# Reading a nanobody interface, candidate by candidate

The target is a bacterial DUF739 domain-containing protein.

Target sequence: MIDVAKLKGKIAEKGTSQVKLAKILNITPKTFYDKMKKGVFTNIEIEMLVKELDIKNPMEIFFAD

Starting nanobody, numbered sequentially along the chain: QVQLVETGGGLVQPGGSLRLSCTASGYISNELLMNWVRQAPGKGLEWLSGIFVDRGIKAYVDSVKGRFTISRDNAKNTLYLQMNSLQPDDTAVYFCARVNLNPMTGSSRTYWGQGTQVTVSS

A model of the two together, with the target as the first chain:
Amino acid sequence: MIDVAKLKGKIAEKGTSQVKLAKILNITPKTFYDKMKKGVFTNIEIEMLVKELDIKNPMEIFFAD
Amino acid sequence: QVQLVETGGGLVQPGGSLRLSCTASGYISNELLMNWVRQAPGKGLEWLSGIFVDRGIKAYVDSVKGRFTISRDNAKNTLYLQMNSLQPDDTAVYFCARVNLNPMTGSSRTYWGQGTQVTVSS
């Protein structure tokens, strides 16, 4: 399960936006918002988010059980 | 059933090096992320490093960055952790944790090994 609150915190910490991240993932901002709401990203999207947001412990955010 | 087996632990002097291995006995469907985690005596689990399956992006906790290197050999289904400049505070049981992700539901499963002991002592 993705911890959307922690992911939003990382986005704010890095001073970026969901619109900018959507461009990096090659999806529309609406699609990004829907993925955030559902808490579901593809493997490639998670990998790119970890790189772009410099996430140190991806298990904490993307695999919170 | 997939089993993960860690090897390469042992006793080493401060400043020494060890290379840990984690070999999976079978196929992990939709594997996304392979990790090293440790547990020091009387403490909780500490995530150390991860490597993503698809693009090979690596991440490290700050305390091991520059000393530890995560790598893999896909042909051997094996994850590695090269540990250099070991200090007594690195003494712990080291676990590999390999994670899949169902892209339709966001559900994940973490496969854990039984761990390998690393002891750094003079």

Every structure and every effect on binding described here comes from computation, not from experiment.

## CDR2 and its neighboring loops

What happens with D54N + M104Y, given that the binder's D54 rests against target I44 near the like-charged E47, while its M104 has no stable contact?

The candidate ranks about level with the start, which remains the best design so far. N54 hydrogen-bonds to target E47 and Y104 grazes target V40, but binder G56 loses its backbone hydrogen bond to E47. Gain and loss may cancel.

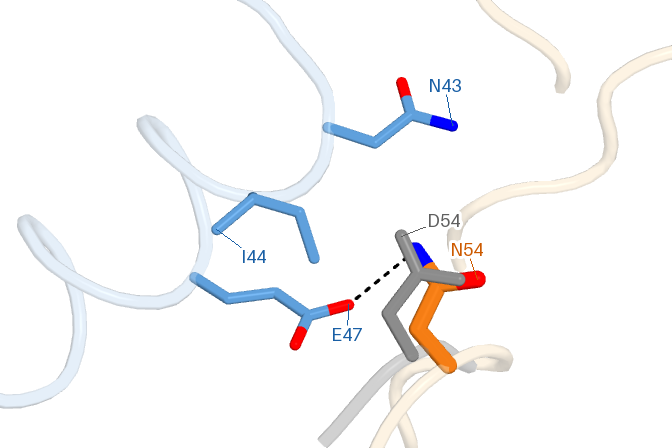
D54N beside target N43, I44 and E47, with the old side chain gray, the new one orange and target residues blue. Only one of the repeated predictions is pictured each time, with dashes for its possible hydrogen bonds; the text counts only contacts that most of the models share.

How does D54L + G106K fare, replacing the same aspartate and a glycine that brushes target V40?

The pair is predicted to be harmless but no help, and is not kept. L54 meets target N43 and I44 and bonds to E47 through its backbone. Binder K106 reaches target V40, and binder W112 reaches target M59. The G56 bond is again lost, perhaps offsetting these additions.

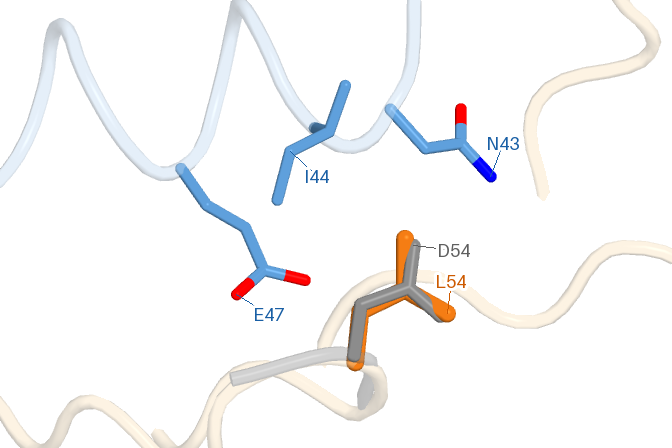
D54L with target N43, I44 and E47.

Binder N30 only skims target N43, as binder A97 does target M59. What does N30L + A97V do?

Predicted binding is essentially unchanged, so the start stays in place. Although binder V99 gains contact with target M59, both new side chains remain at the fringe, where extra hydrophobic surface probably buries little.

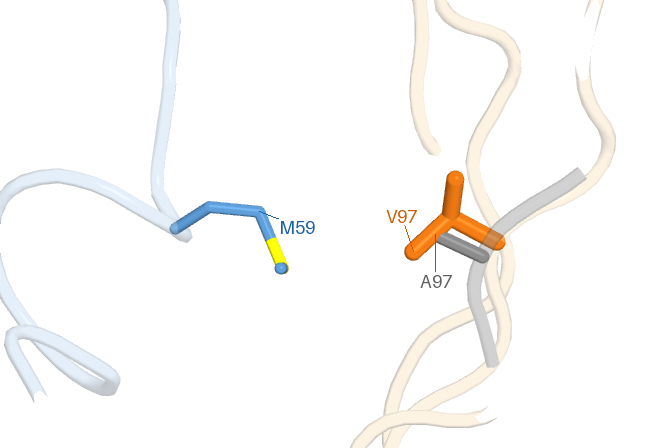
A97V next to target M59.

Binder R55 lies against target E47 and bonds to it through its backbone, while binder T105 grazes target V40. What follows from R55L + T105L?

This candidate ranks higher and becomes the best design so far. L55 keeps the E47 interactions and adds target I44, while L105 stays peripheral. New backbone hydrogen bonds run from binder N30 and E31 to target N43, and from binder D54 to E47. Binder L32 and L33 leave target F63, and binder F52 leaves target I46. The gain may reflect this wider resettling, and neither mutation can be credited alone.

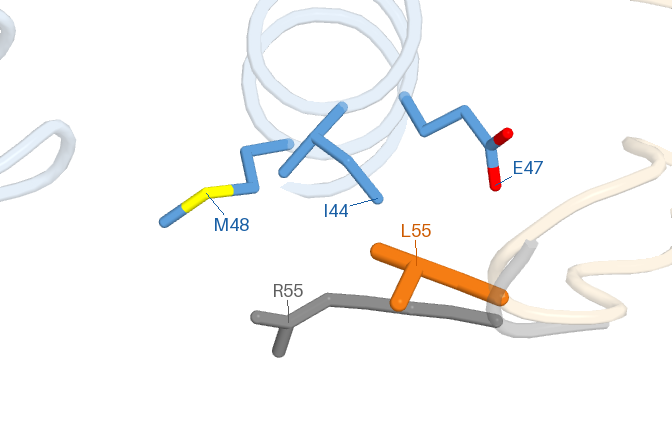
R55L among target I44, E47 and M48.

With L55 against target I44 and E47, and binder I57 against target E47 and K51, what is the effect of L55R + I57T?

The pair is predicted to boost binding and is carried forward, along with L105. T57 hydrogen-bonds to target E47 through both side chain and backbone, and binder G56 regains its bond there. R55 gives up I44, binder D54 loses its backbone bond, and binder S108 loses a bond to target M1. A hydroxyl plausibly suits the E47 carboxylate, though the restored positive charge may help too.

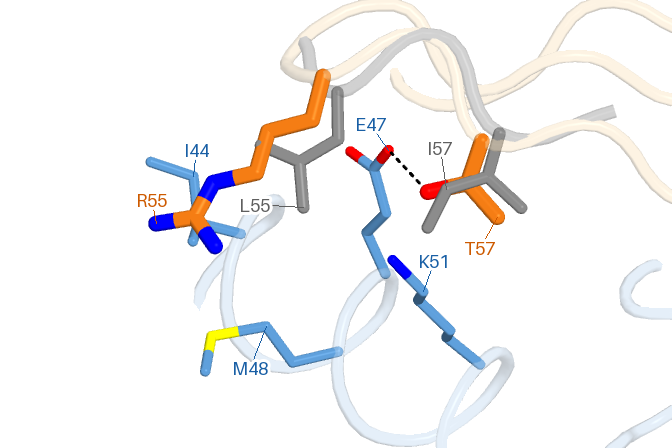
L55R + I57T with target I44, E47, M48 and K51.

What about R55L + S107I, with R55 back against target E47 and binder S107 making no lasting contact?

A weaker binder is expected, and the candidate is dropped. L55 again touches target I44 and E47, while I107 finds no partner. Losing a positive charge near E47 may be the cost, but the isoleucine could contribute.

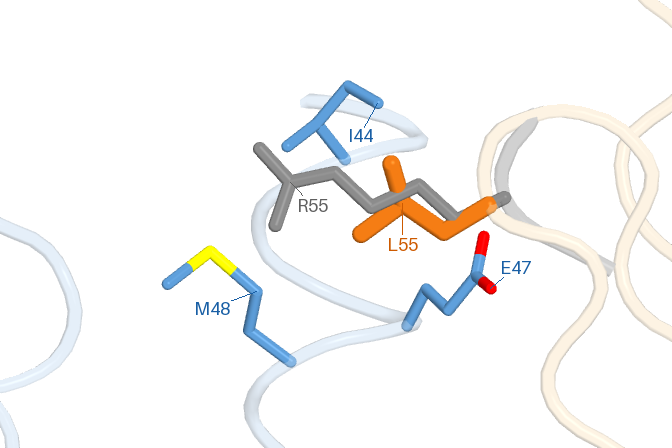
R55L facing target I44, E47 and M48.

## Around the hydrophobic patch at target M59 and F63

Binder D54 contacts target I44 close to E47, and binder S108 lightly touches target M1, F63 and D65. Where does D54Y + S108Y rank?

It ranks far lower than the best design so far. Y54 retains I44, and Y108 presses against target M1, I46 and F63. The added contacts do not explain the drop, although either ring could be awkward to accommodate.

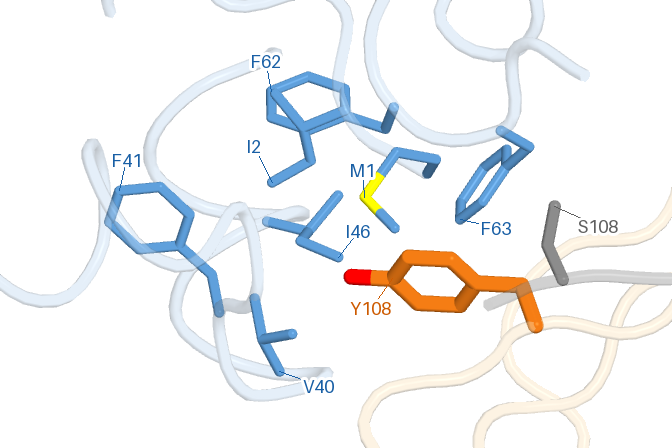
S108Y amid target residues including M1, I46 and F63.

Binder A97 now sits against target M59. What does A97Y alone do?

It is predicted to be harmful, so alanine stays. Y97 still contacts M59, and binder L33 and V99 now do too. Position 97 usually points into the body of a nanobody, where a large ring may cause strain that outweighs the added contact.

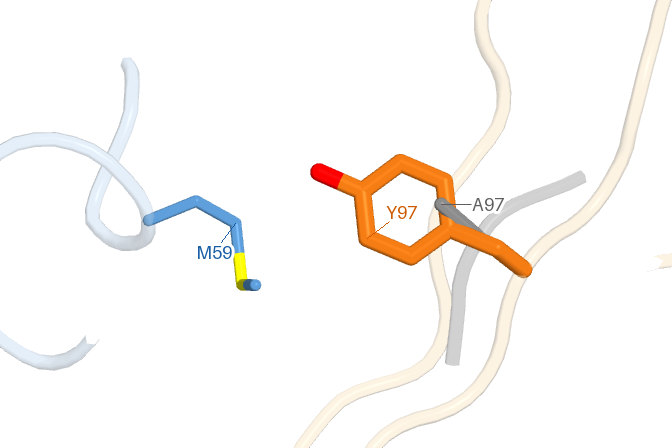
A97Y beside target M59.

Binder V99 and T110 each make only glancing contact with target M59. How does V99E + T110M compare?

The pair is predicted to diminish binding sharply and is discarded. M110 settles against M59, while E99 lies against target F63. Burying a carboxylate beside a nonpolar ring is a likely penalty, though its effect is not separated from that of M110.

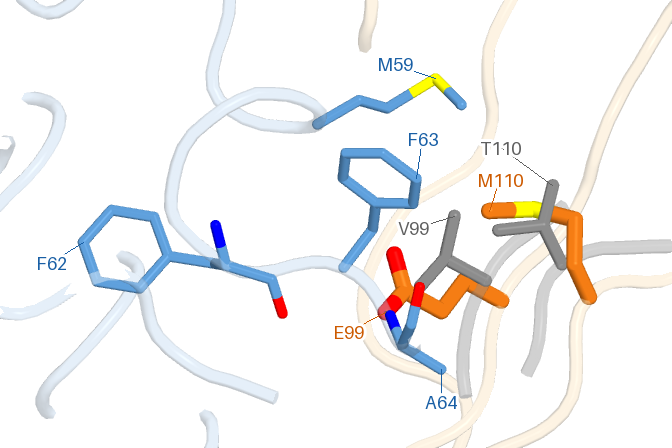
V99E + T110M with target M59, F62, F63 and A64.

## The CDR2 and CDR1 surfaces

What comes of R55H + R109M, which replaces the arginine at target E47 and another with no steady target contact?

The candidate ranks lower, and both arginines stay. H55 preserves the contact and backbone bond with E47, M109 remains unengaged, and binder L101 gains target N43. Histidine is mostly neutral, so reduced attraction to E47 is one possible cause.

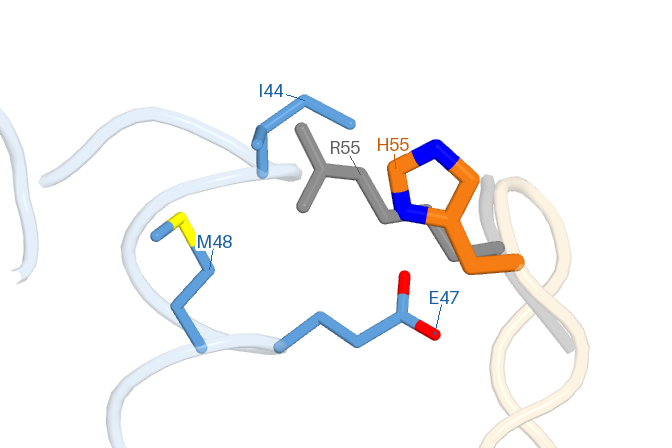
R55H near target I44, E47 and M48.

Binder N35 touches target M59, and binder F52 nestles among target I46, E47, V50 and P58. What does N35V + F52W bring?

This candidate is expected to be a much weaker binder and is set aside. It cannot be placed reliably on the target, so its contacts are unknown. Tryptophan may overfill the phenylalanine's site, or valine may disturb the support beneath the loops.

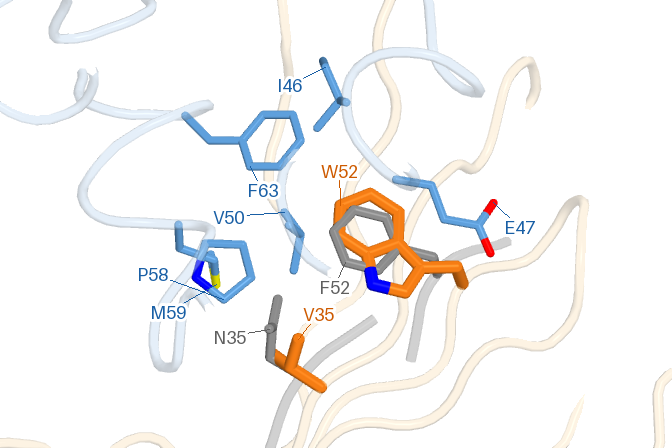
N35V + F52W with target I46, E47, V50, P58, M59 and F63.

Binder L33 leans on target P58. What changes with L33Y?

The mutation is predicted to be helpful and joins the best design so far. Y33 spans target P58, M59 and F63, and its broad ring probably covers this nonpolar patch better than leucine does. Binder V99 and L101 gain target M59 and N43, respectively. In exchange, binder N35 leaves M59, binder W47 leaves P58, and binder D62 loses its salt bridge to target K56.

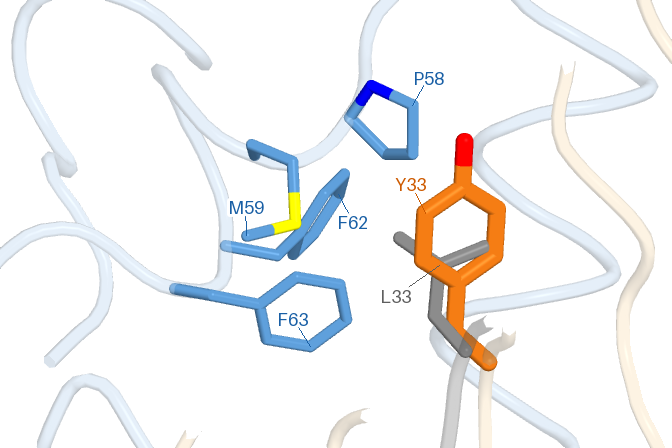
L33Y with target P58, M59, F62 and F63.

Binder T57 contacts and hydrogen-bonds to target E47, while binder T110 skims target M59. How does T57S + T110I fare?

It ranks much lower and is not kept. S57 retains the E47 bonds and I110 rests on M59, but binder G56 loses its bond to E47 and binder L32 leaves target I46. Binder D54 also moves away from the charge of E47. Threonine's methyl group may help hold the loop's shape, although I110 could share the blame.

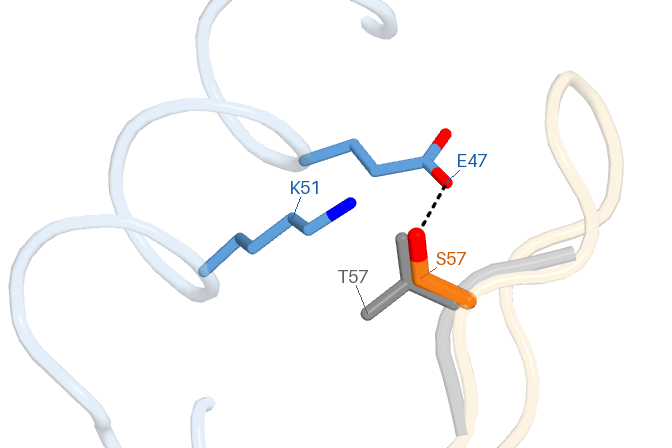
T57S beside target E47 and K51.

## CDR3 near target V40, and the loops along the helix

Binder L105 grazes target V40, and binder G106 lies just within reach of target M1, G39 and V40. What does L105T + G106F do?

A stronger binder is expected, and both mutations are carried forward. F106 lies against target V40 and F41, while the restored T105 has no stable contact. Binder T57 gains target K51, and binder D54 leaves target I44. Hydrophobic burial of the new ring is the likeliest explanation, though G106F is not tested alone.

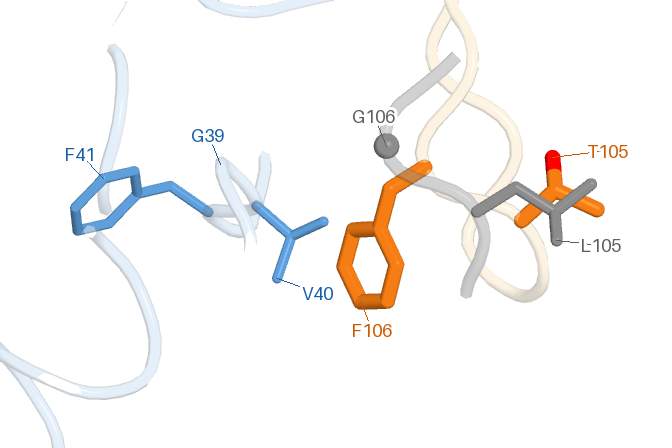
L105T + G106F with target G39, V40 and F41.

Binder Y33 covers target P58, M59 and F63, and binder R55 now stretches across target I44, E47 and M48. What is the effect of Y33D + R55N?

The pair is predicted to be very harmful and is dropped. No trustworthy arrangement of the complex emerges. Aspartate would put a small charged group on a nonpolar patch, and asparagine lacks arginine's reach and charge, so either or both could be responsible.

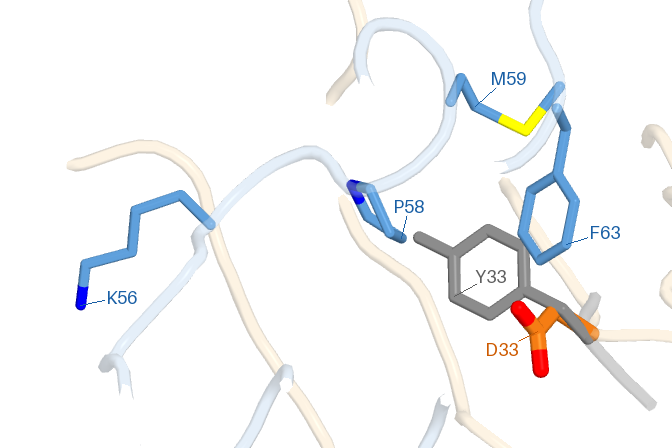
Y33D laid onto the earlier design's pose, with target K56, P58, M59 and F63.

Binder L32 touches target N43, I46 and F63, while binder D54 sits near the like-charged target E47. Where does L32V + D54L rank?

It ranks about the same, leaving the best design so far unchanged. The shorter V32 loses I46, while L54 meets target N43 and I44. Binder F52 gains target F63, and binder F106 gains target T42. Small gains and losses may balance.

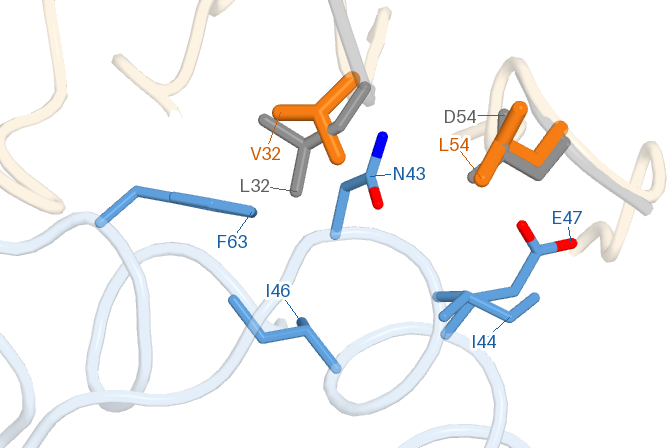
L32V + D54L with target N43, I44, I46, E47 and F63.

How does N30L + D54S compare, changing that same aspartate and the asparagine that brushes target N43?

Predicted binding is greatly diminished, and neither mutation is kept. L30 stays marginal and S54 hydrogen-bonds to N43, but binder R55 loses target I44 and binder T57 loses target K51. Serine may draw CDR2 out of position, though the contacts do not fully explain so large a drop.

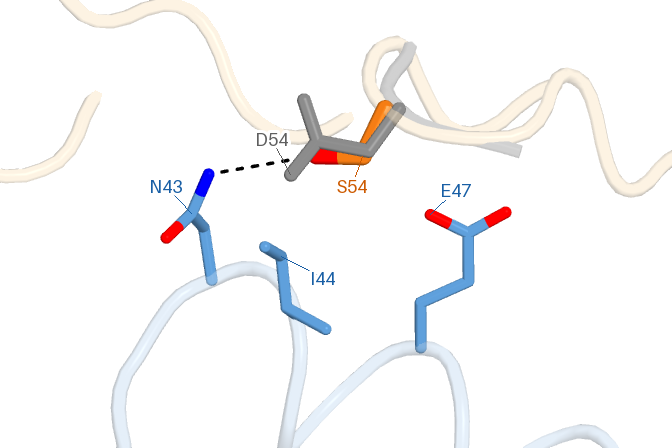
D54S near target N43, I44 and E47.

What does R55L do by itself, when the arginine contacts target I44, E47 and M48?

It ranks lower, so arginine stays. L55 keeps I44 and the contact and backbone bond with E47, but loses M48. New backbone bonds from binder N30 to target N43 and binder D54 to E47 do not compensate, nor does binder L101 reaching target T42. Arginine's length and charge probably suit this site, and the earlier gain with R55L + T105L may have depended on L105 or on the neighboring I57.

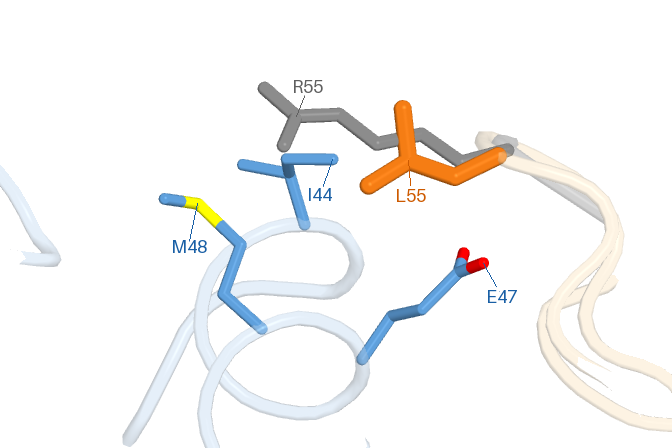
R55L alongside target I44, E47 and M48.

## The whole interface

The best design overall carries L33Y + I57T + G106F. It ranks far higher than the start, and its interface is predicted with confidence.

Final sequence: QVQLVETGGGLVQPGGSLRLSCTASGYISNELYMNWVRQAPGKGLEWLSGIFVDRGTKAYVDSVKGRFTISRDNAKNTLYLQMNSLQPDDTAVYFCARVNLNPMTFSSRTYWGQGTQVTVSS

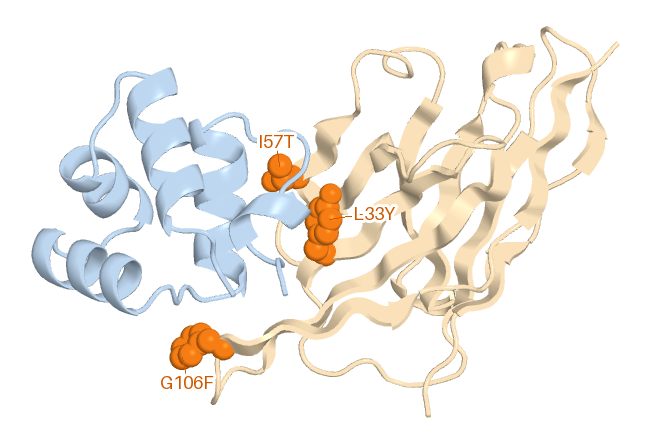
The final complex, with the target pale blue, the binder pale orange and side chains that differ from the start as orange spheres.

The predictions favor a binder that covers the target's nonpolar surfaces with well-fitted rings: Y33 over target P58, M59 and F63, F52 among target I46, V50 and P58, and probably F106 at target V40 and F41. The binder's hydrophobic L32, V99 and L101 fill out the interface, and its framework W47 rests against target K56 and N57.

Target E47 is the polar anchor. Here the predictions favor backbone hydrogen bonds from binder positions 55 to 57, with a long, positive arginine at 55 and a threonine offering its hydroxyl at 57. No candidate that removes the like charge at binder D54 ranks higher.

The predictions disfavor tyrosine at binder position 97 and, in the final setting, leucine at 55. Paired mutations also warn, less certainly, against acidic residues at 33 or 99, bulkier rings at 52, 54 or 108, and serine at 54 or 57. Added contacts alone are a poor guide, since several candidates gain them and still rank lower.